The starting design is a 120-residue nanobody that sits against a largely nonpolar helix, and the loops beside it, on a DUF2249 domain-containing protein from Actinomycetaceae. All structures and binding outcomes here are computed, not measured.

Target: MSHECQCNNDDTVEETLDVLEIPHTVRHAAILGALAALPVNGSLLLKAPHMPNPLLSEVKDLEGEFNHEVVKDGPEHWLVRLRRAA

Starting binder: EVQLVESGGGLVQAGGSLRLSCAASGFTISFNPMTWYRQAPGKEREWVAAIFPGNMRLYADSVKGRFTISRDNSKNTVYLQMNSLKPEDTAVYYCNVVRFDDSGKLRHYWGQGTQVTVSS

Computed backbone of the complex, before any changes:
């Protein structure tokens, strides 16, 4: 086994919020809080191992108006952009 | 109880720098969105910068490249480094966190603010 270069890609053009970096017990609260902290017209890009339908359902209960766009629809991971419209 | 205490404001010449601090108590900042807002006299409160779980950071266009938000989880403190300050940055700066309250609703919690004055 060879020593492996750490091939982290830290220079992404658009920052992502990787749900797996958040402990499971606080994951939904942290993401909903992040959305609630967005300015109007602000957005964040979620990276998830599956389409995050339960979270998207909870987003409808937040104050304000949010929409989403599926940027990558699997199979390795999903990228979903959530945008605050109001 | 959630408390946020801002400090580090002051009077500075245009082109200067200041570092604001927001000391948090009653919760840990690690996985809570922490946001800086500012309010100039006669204007609405303006979103400035936020730091999210995973160290994702967002900035208002007016401060990009000049301001840097960061945090020190061991001190439960968020910072706003403000460089290349302009008179237009003059405002009271507020720290904010969004958390679920006891009734299960997301709420914004605010500090008292710290005054930043940038003279020309």
């Amino acid at each position: 086994m060879s020593h492996e270069c750490q091939c982290n890609n830290d220079d992404t053009v658009e920052e992502t919020l990787d749900v797996l970096e958040i402990p499971h017990t606080v994951r939904h609260a942290a993401i909903l809080g992040a959305l609630a902290a967005l300015p109007v017209n602000g957005s964040l890009l979620l990276k998830a191992p599956h389409m995050p339908n339960p979270l998207l359902s909870e987003v409808k209960d937040l104050e304000g108006e949010f929409n989403h766009e599926v940027v990558k629809d699997g199979p390795e991971h999903w990228l979903v952009r959530l945008r605050r419209a109001a | 109880e959630v408390q946020l205490v801002e400090s580090g404001g002051g009077l500075v010449q245009a082109g200067g720098s200041l570092r604001l601090s927001c000391a948090a108590s009653g919760f840990t900042i690690s996985f809570n969105p922490m946001t800086w807002y500012r309010q100039a006299p006669g204007k609405e409160r303006e979103w400035v910068a936020a730091i999210f779980p995973g160290n994702m950071r967002l900035y208002a266009d007016s401060v990009k490249g000049r301001f840097t938000i960061s945090r020190d989880n061991s001190k439960n403190t968020v910072y706003l480094q403000m460089n290349s300050l302009k008179p237009e940055d003059t405002a009271v700066y507020y720290c904010n966190v969004v958390r679920f309250d006891d009734s299960g609703k997301l709420r914004h919690y605010w500090g008292q603010g710290t005054q930043v004055t940038v003279s020309s």

Residues are numbered sequentially along each chain, not by an antibody scheme. In the binder's CDR1 loop, F31 rests on target I22, P23 and V26, while P33 covers G33, A34 and A37 of the target helix. In CDR2, F52 meets target A34, P53 meets I22, M56 lies against E15 and L44, and the R57 backbone hydrogen-bonds to E15. CDR3 places V98, F100 and L106 along the helix. Framework W47 touches target P39 and hydrogen-bonds to the backbone of target A37. Each mutant is built from, and compared with, the best design so far: the incumbent.

Would G54→E + L58→I make this nanobody worse at binding the target, or better?

Result: Far worse, by prediction. CDR2 G54 only grazes target E21, and framework L58 brushes target L38 and S43. The mutant has no reliable pose. A glutamate near E21 might be repelled, but neither mutation is tested alone.

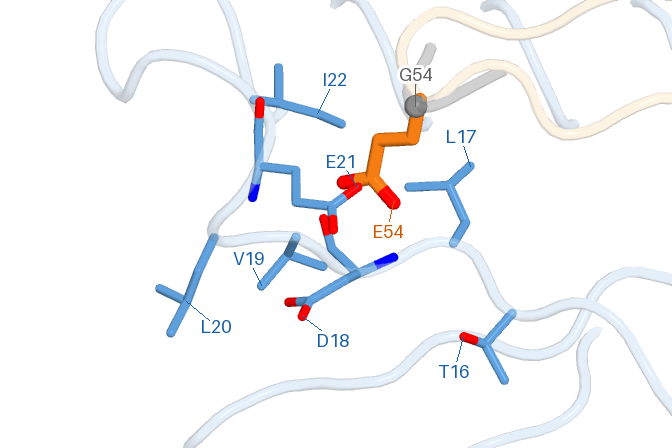
G54→E overlaid on the earlier pose near target L17, E21 and I22, with the old side chain gray, the new one orange and target residues blue. In every panel, a dashed line is a polar contact in that particular model; some don't hold up in repeat predictions, and the text doesn't count them.

Does F31→I + L58→Y damage the interface?

Result: Yes, predicted binding suffers badly. No convincing placement emerges. Isoleucine may cover target I22, P23 and V26 less well than a flat ring, or tyrosine may be too bulky beside target L38 and S43.

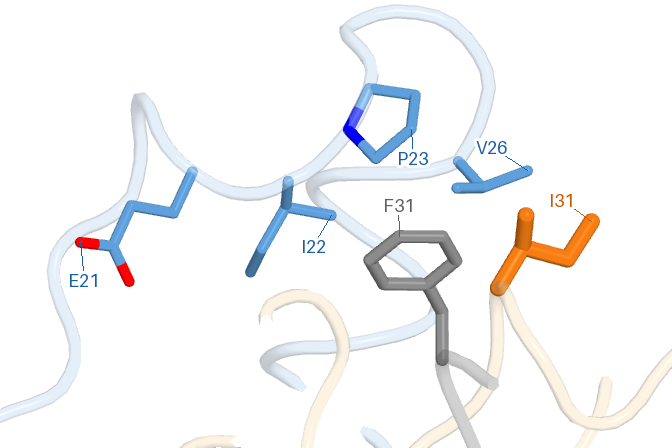
F31→I beside target I22, P23 and V26.

Assume M56→L is introduced. Is binding predicted to drop?

Result: No, it is predicted to rise, and this mutant becomes the incumbent. Leucine stays against target E15 but leaves L44. Binder P53 gains target L17, while binder R57 loses its hydrogen bond to E15. A shorter, less flexible side chain may let CDR2 settle more comfortably.

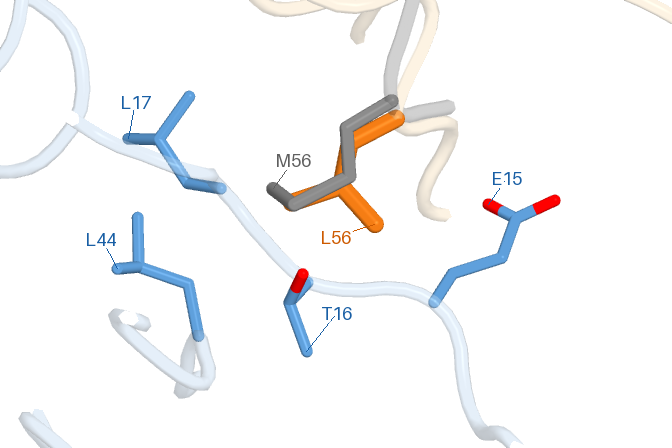
M56→L near target E15, L17 and L44.

Does P53→T push affinity up or down?

Result: Sharply down, as modelled. This CDR2 proline lies against target L17 and I22, and with threonine the pose becomes uncertain. Proline plausibly both shapes the loop and suits those greasy neighbours better than a hydroxyl group does.

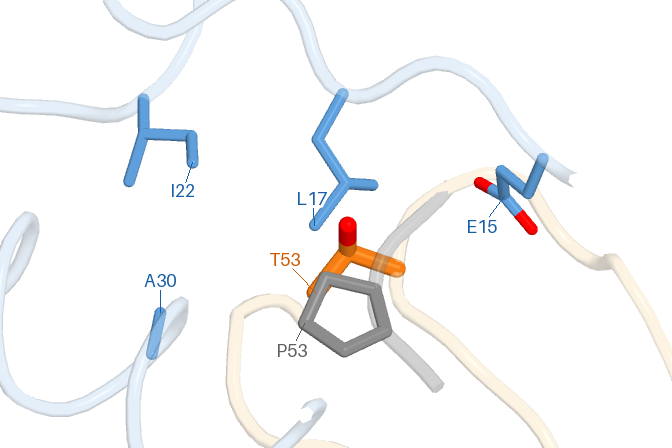
P53→T beside target L17 and I22.

Is the nanobody a worse binder than the incumbent after P33→I?

Result: Yes, it is predicted to bind far worse. The CDR1 proline fits against target G33, A34 and A37, whose small size allows a close approach. The mutant cannot be placed reliably, perhaps because isoleucine props the two surfaces apart.

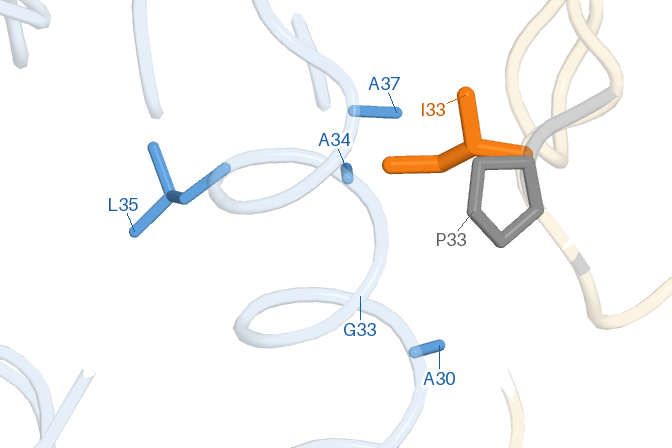
P33→I overlaid on the earlier pose at target G33, A34 and A37.

Hypothetically, would F52→Y + L56→M weaken binding or strengthen it?

Result: Predicted binding weakens greatly. The ring at 52 still meets target A34, while the returning methionine recovers target L44 and binder R57 regains its hydrogen bond to target E15. This mutant is simply the starting design with Y52, yet it trails the incumbent by more than that design does, suggesting that the added hydroxyl is unwelcome on this nonpolar patch.

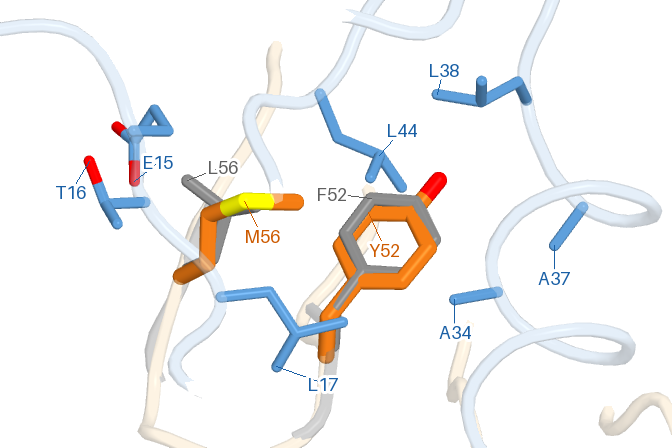
F52→Y + L56→M near target E15, A34, L38 and L44.

Suppose F31→Y + V98→P is introduced. Is binding expected to fall?

Result: No, it is expected to rise, and both mutations are carried forward. Y31 keeps target I22, P23 and V26. In CDR3, P98 adds target G33 to the A36 and A37 that valine touches. Binder H108 gains target A36, binder L56 shifts from target E15 to L44, and binder L106 eases off target L32 and G33. Proline may seat the loop more snugly on the helix, though this pair alone cannot assign credit.

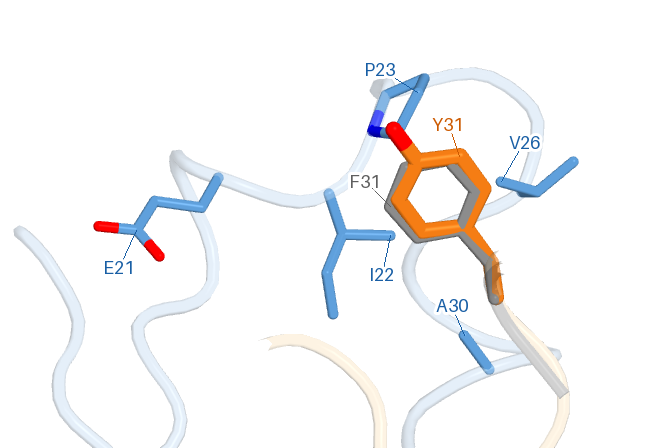
F31→Y beside target I22, P23 and V26.

Can we tell whether P33→V harms the interface?

Result: It does, with a large predicted loss of binding. Valine touches the same target residues as proline, G33, A34 and A37, but binder P98 loses target A36 and A37. The branched side chain seems to fit at the expense of neighbouring CDR3.

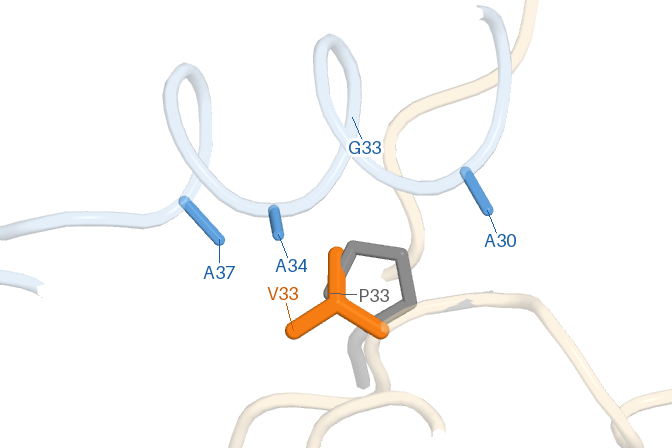
P33→V facing target G33, A34 and A37.

Which way does P33→N move affinity?

Result: Far down, in the prediction. Proline's fit against target G33, A34 and A37 gives way to an uncertain pose. Asparagine brings a polar amide to a spot where no target side chain can hydrogen-bond with it, which probably makes burial costly.

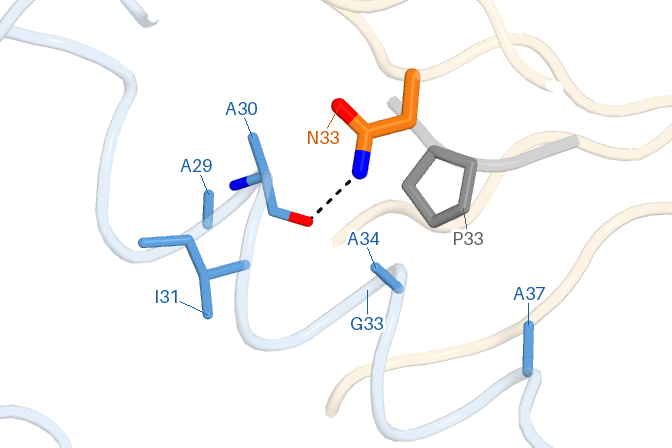
P33→N near target A30, G33, A34 and A37.

Does L56→H leave a worse binder than the incumbent?

Result: Yes, computed binding is much worse. Leucine's contact with target L44 is replaced by contact and a hydrogen bond with target E15, and binder F52 gains target A37. These gains do not explain the drop, and they show that a new hydrogen bond guarantees nothing.

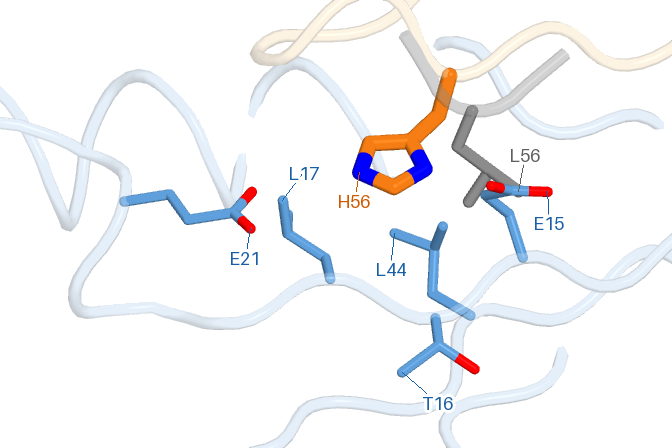
L56→H near target E15 and L44.

Would L58→G + F100→H loosen the nanobody's hold on the target or tighten it?

Result: The hold is predicted to loosen greatly, and the mutant has no dependable pose. Glycine removes the side chain that skims target L38 and S43, while histidine puts a more polar ring where F100 rests on target A29 and L32. Either could be responsible.

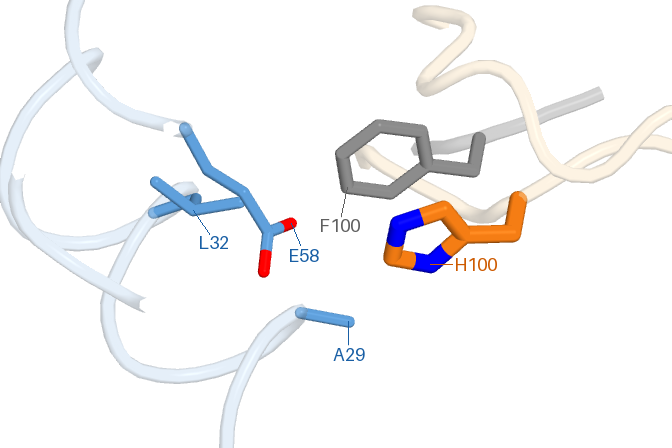
F100→H near target A29, L32 and E58.

With P98→H in place, is binding predicted to drop?

Result: Yes, it is predicted to drop steeply. Histidine retains target A36 and A37 but loses G33, and binder H108 comes off A36. Binder F52 and L106 pick up target A37 and G33 respectively, without making up the difference. This flat stretch of helix appears to prefer a compact, nonpolar partner.

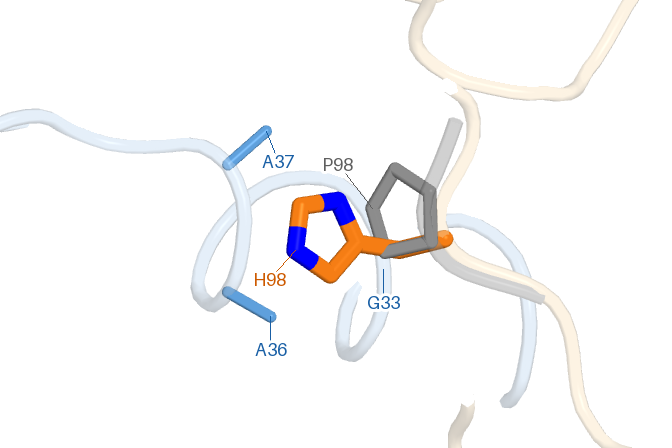
P98→H facing target G33, A36 and A37.

Does F100→M hurt the interface?

Result: Yes, modelled binding suffers. Phenylalanine spans target A29 and L32, whereas methionine reaches only A29. Binder L106 takes up target L32 and L62, but the mutant still falls short. Methionine is greasy too, so the ring's breadth and rigidity probably matter.

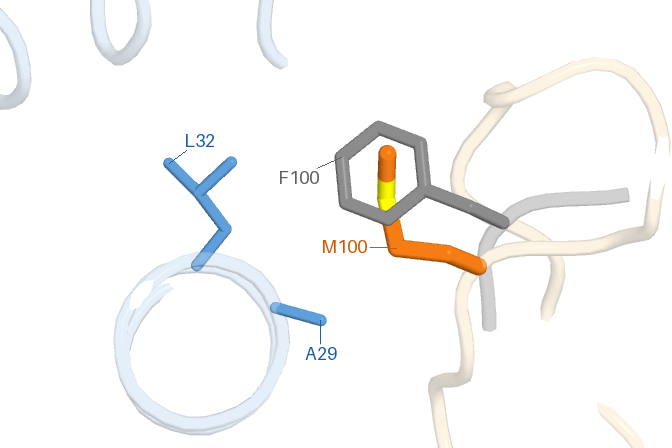
F100→M beside target A29 and L32.

Does P33→A send affinity up or down?

Result: Up, as computed, making this the new incumbent. Alanine keeps only target A34, giving up G33 and A37, and binder L56 loses target L44. The contacts alone do not explain a gain. Given the results for isoleucine, valine and asparagine, a reasonable inference is that this tight spot best accommodates a very small nonpolar side chain.

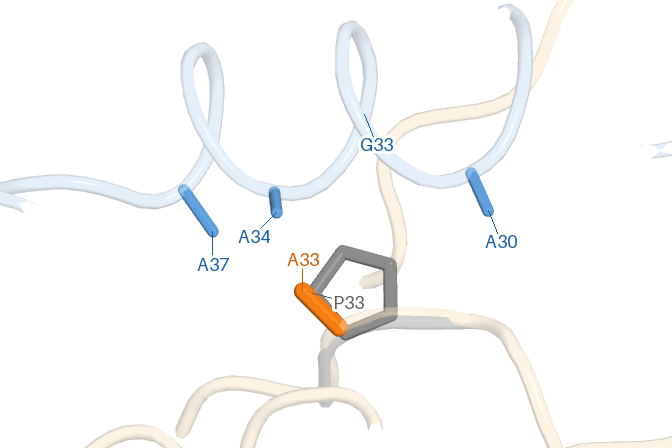
P33→A facing target G33, A34 and A37.

After Y31→D + P98→V, does the nanobody bind worse than the incumbent?

Result: Yes, far worse by prediction. Aspartate keeps target V26 but loses I22 and P23. Valine preserves proline's contacts with target G33, A36 and A37, and binder L106 gains target G33. Suspicion falls on placing a short, charged side chain on a nonpolar patch, although valine may contribute.

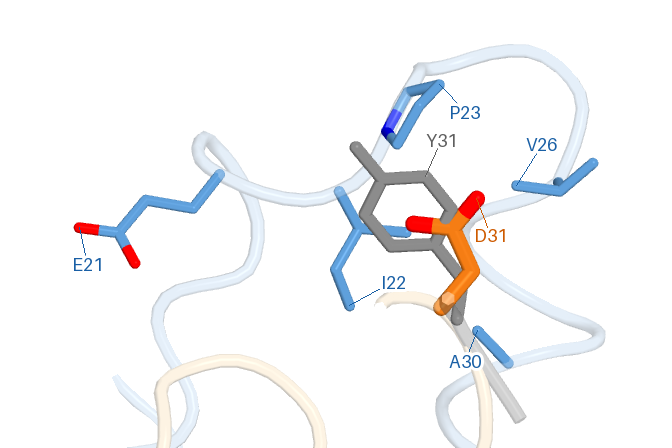
Y31→D near target E21, I22, P23 and V26.

Would L106→Y make for a weaker binder or a stronger one?

Result: Weaker, as modelled. In the incumbent, this CDR3 leucine only skims target L32, G33, A36 and L62. Tyrosine makes fuller contact, resting on target A36, L62 and E63, so the contacts offer no clear reason for the decline.

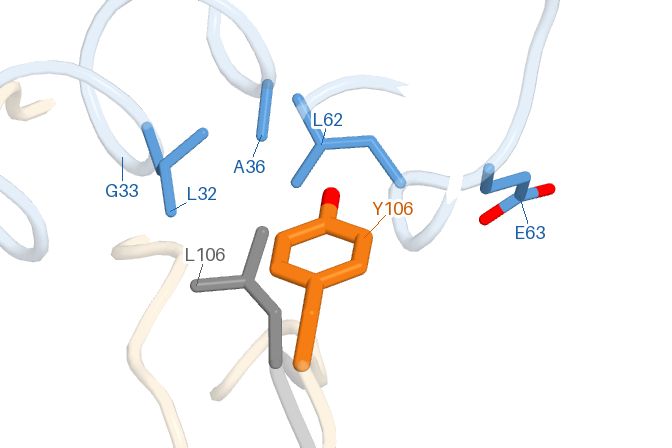
L106→Y near target A36, L62 and E63.

Assume Y31→F is made. Is binding predicted to fall?

Result: No, it is predicted to stay about level, and the incumbent keeps Y31. Phenylalanine holds target I22 and P23 while losing V26. The hydroxyl seems dispensable, which hints that proline drives the earlier gain from F31→Y + V98→P, though binder position 33 has changed since then.

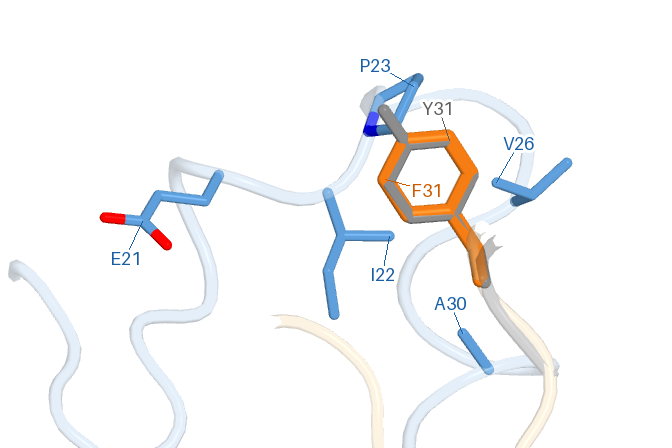
Y31→F beside target I22, P23 and V26.

The best design overall carries F31→Y + P33→A + M56→L + V98→P. It is predicted to bind far better than the start, and its interface is modelled with confidence.

Final binder: EVQLVESGGGLVQAGGSLRLSCAASGFTISYNAMTWYRQAPGKEREWVAAIFPGNLRLYADSVKGRFTISRDNSKNTVYLQMNSLKPEDTAVYYCNVPRFDDSGKLRHYWGQGTQVTVSS

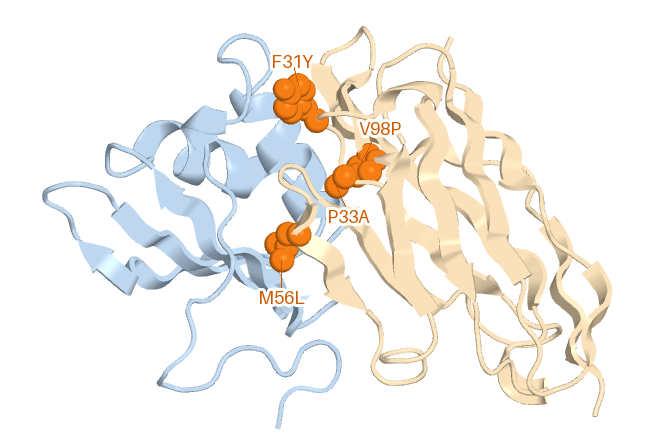
The final complex, with the target pale blue, the binder pale orange and the side chains that differ from the start as orange spheres.

Against this target, the predictions favor compact residues over the middle of the helix and aromatic rings to either side. Alanine at binder position 33 and proline at 98 suit the flat face formed by target G33, A34, A36 and A37. Tyrosine or phenylalanine at 31 covers the target loop around I22 and P23, and phenylalanine at 100 spans target A29 and L32. CDR2 fares best with nonpolar side chains: F52 on target A34, L38 and L44, P53 on L17 and I22, and L56 against E15. Binder W47 and H108 complete the modelled interface, though neither is varied.

The predictions argue against branched or polar side chains at binder position 33, histidine at 56 or 98, threonine at 53, methionine at 100 and tyrosine at 106. Less directly, they also discourage tyrosine at 52 and aspartate at 31. Overall they favor a close, mostly nonpolar fit over simply adding contacts or hydrogen bonds.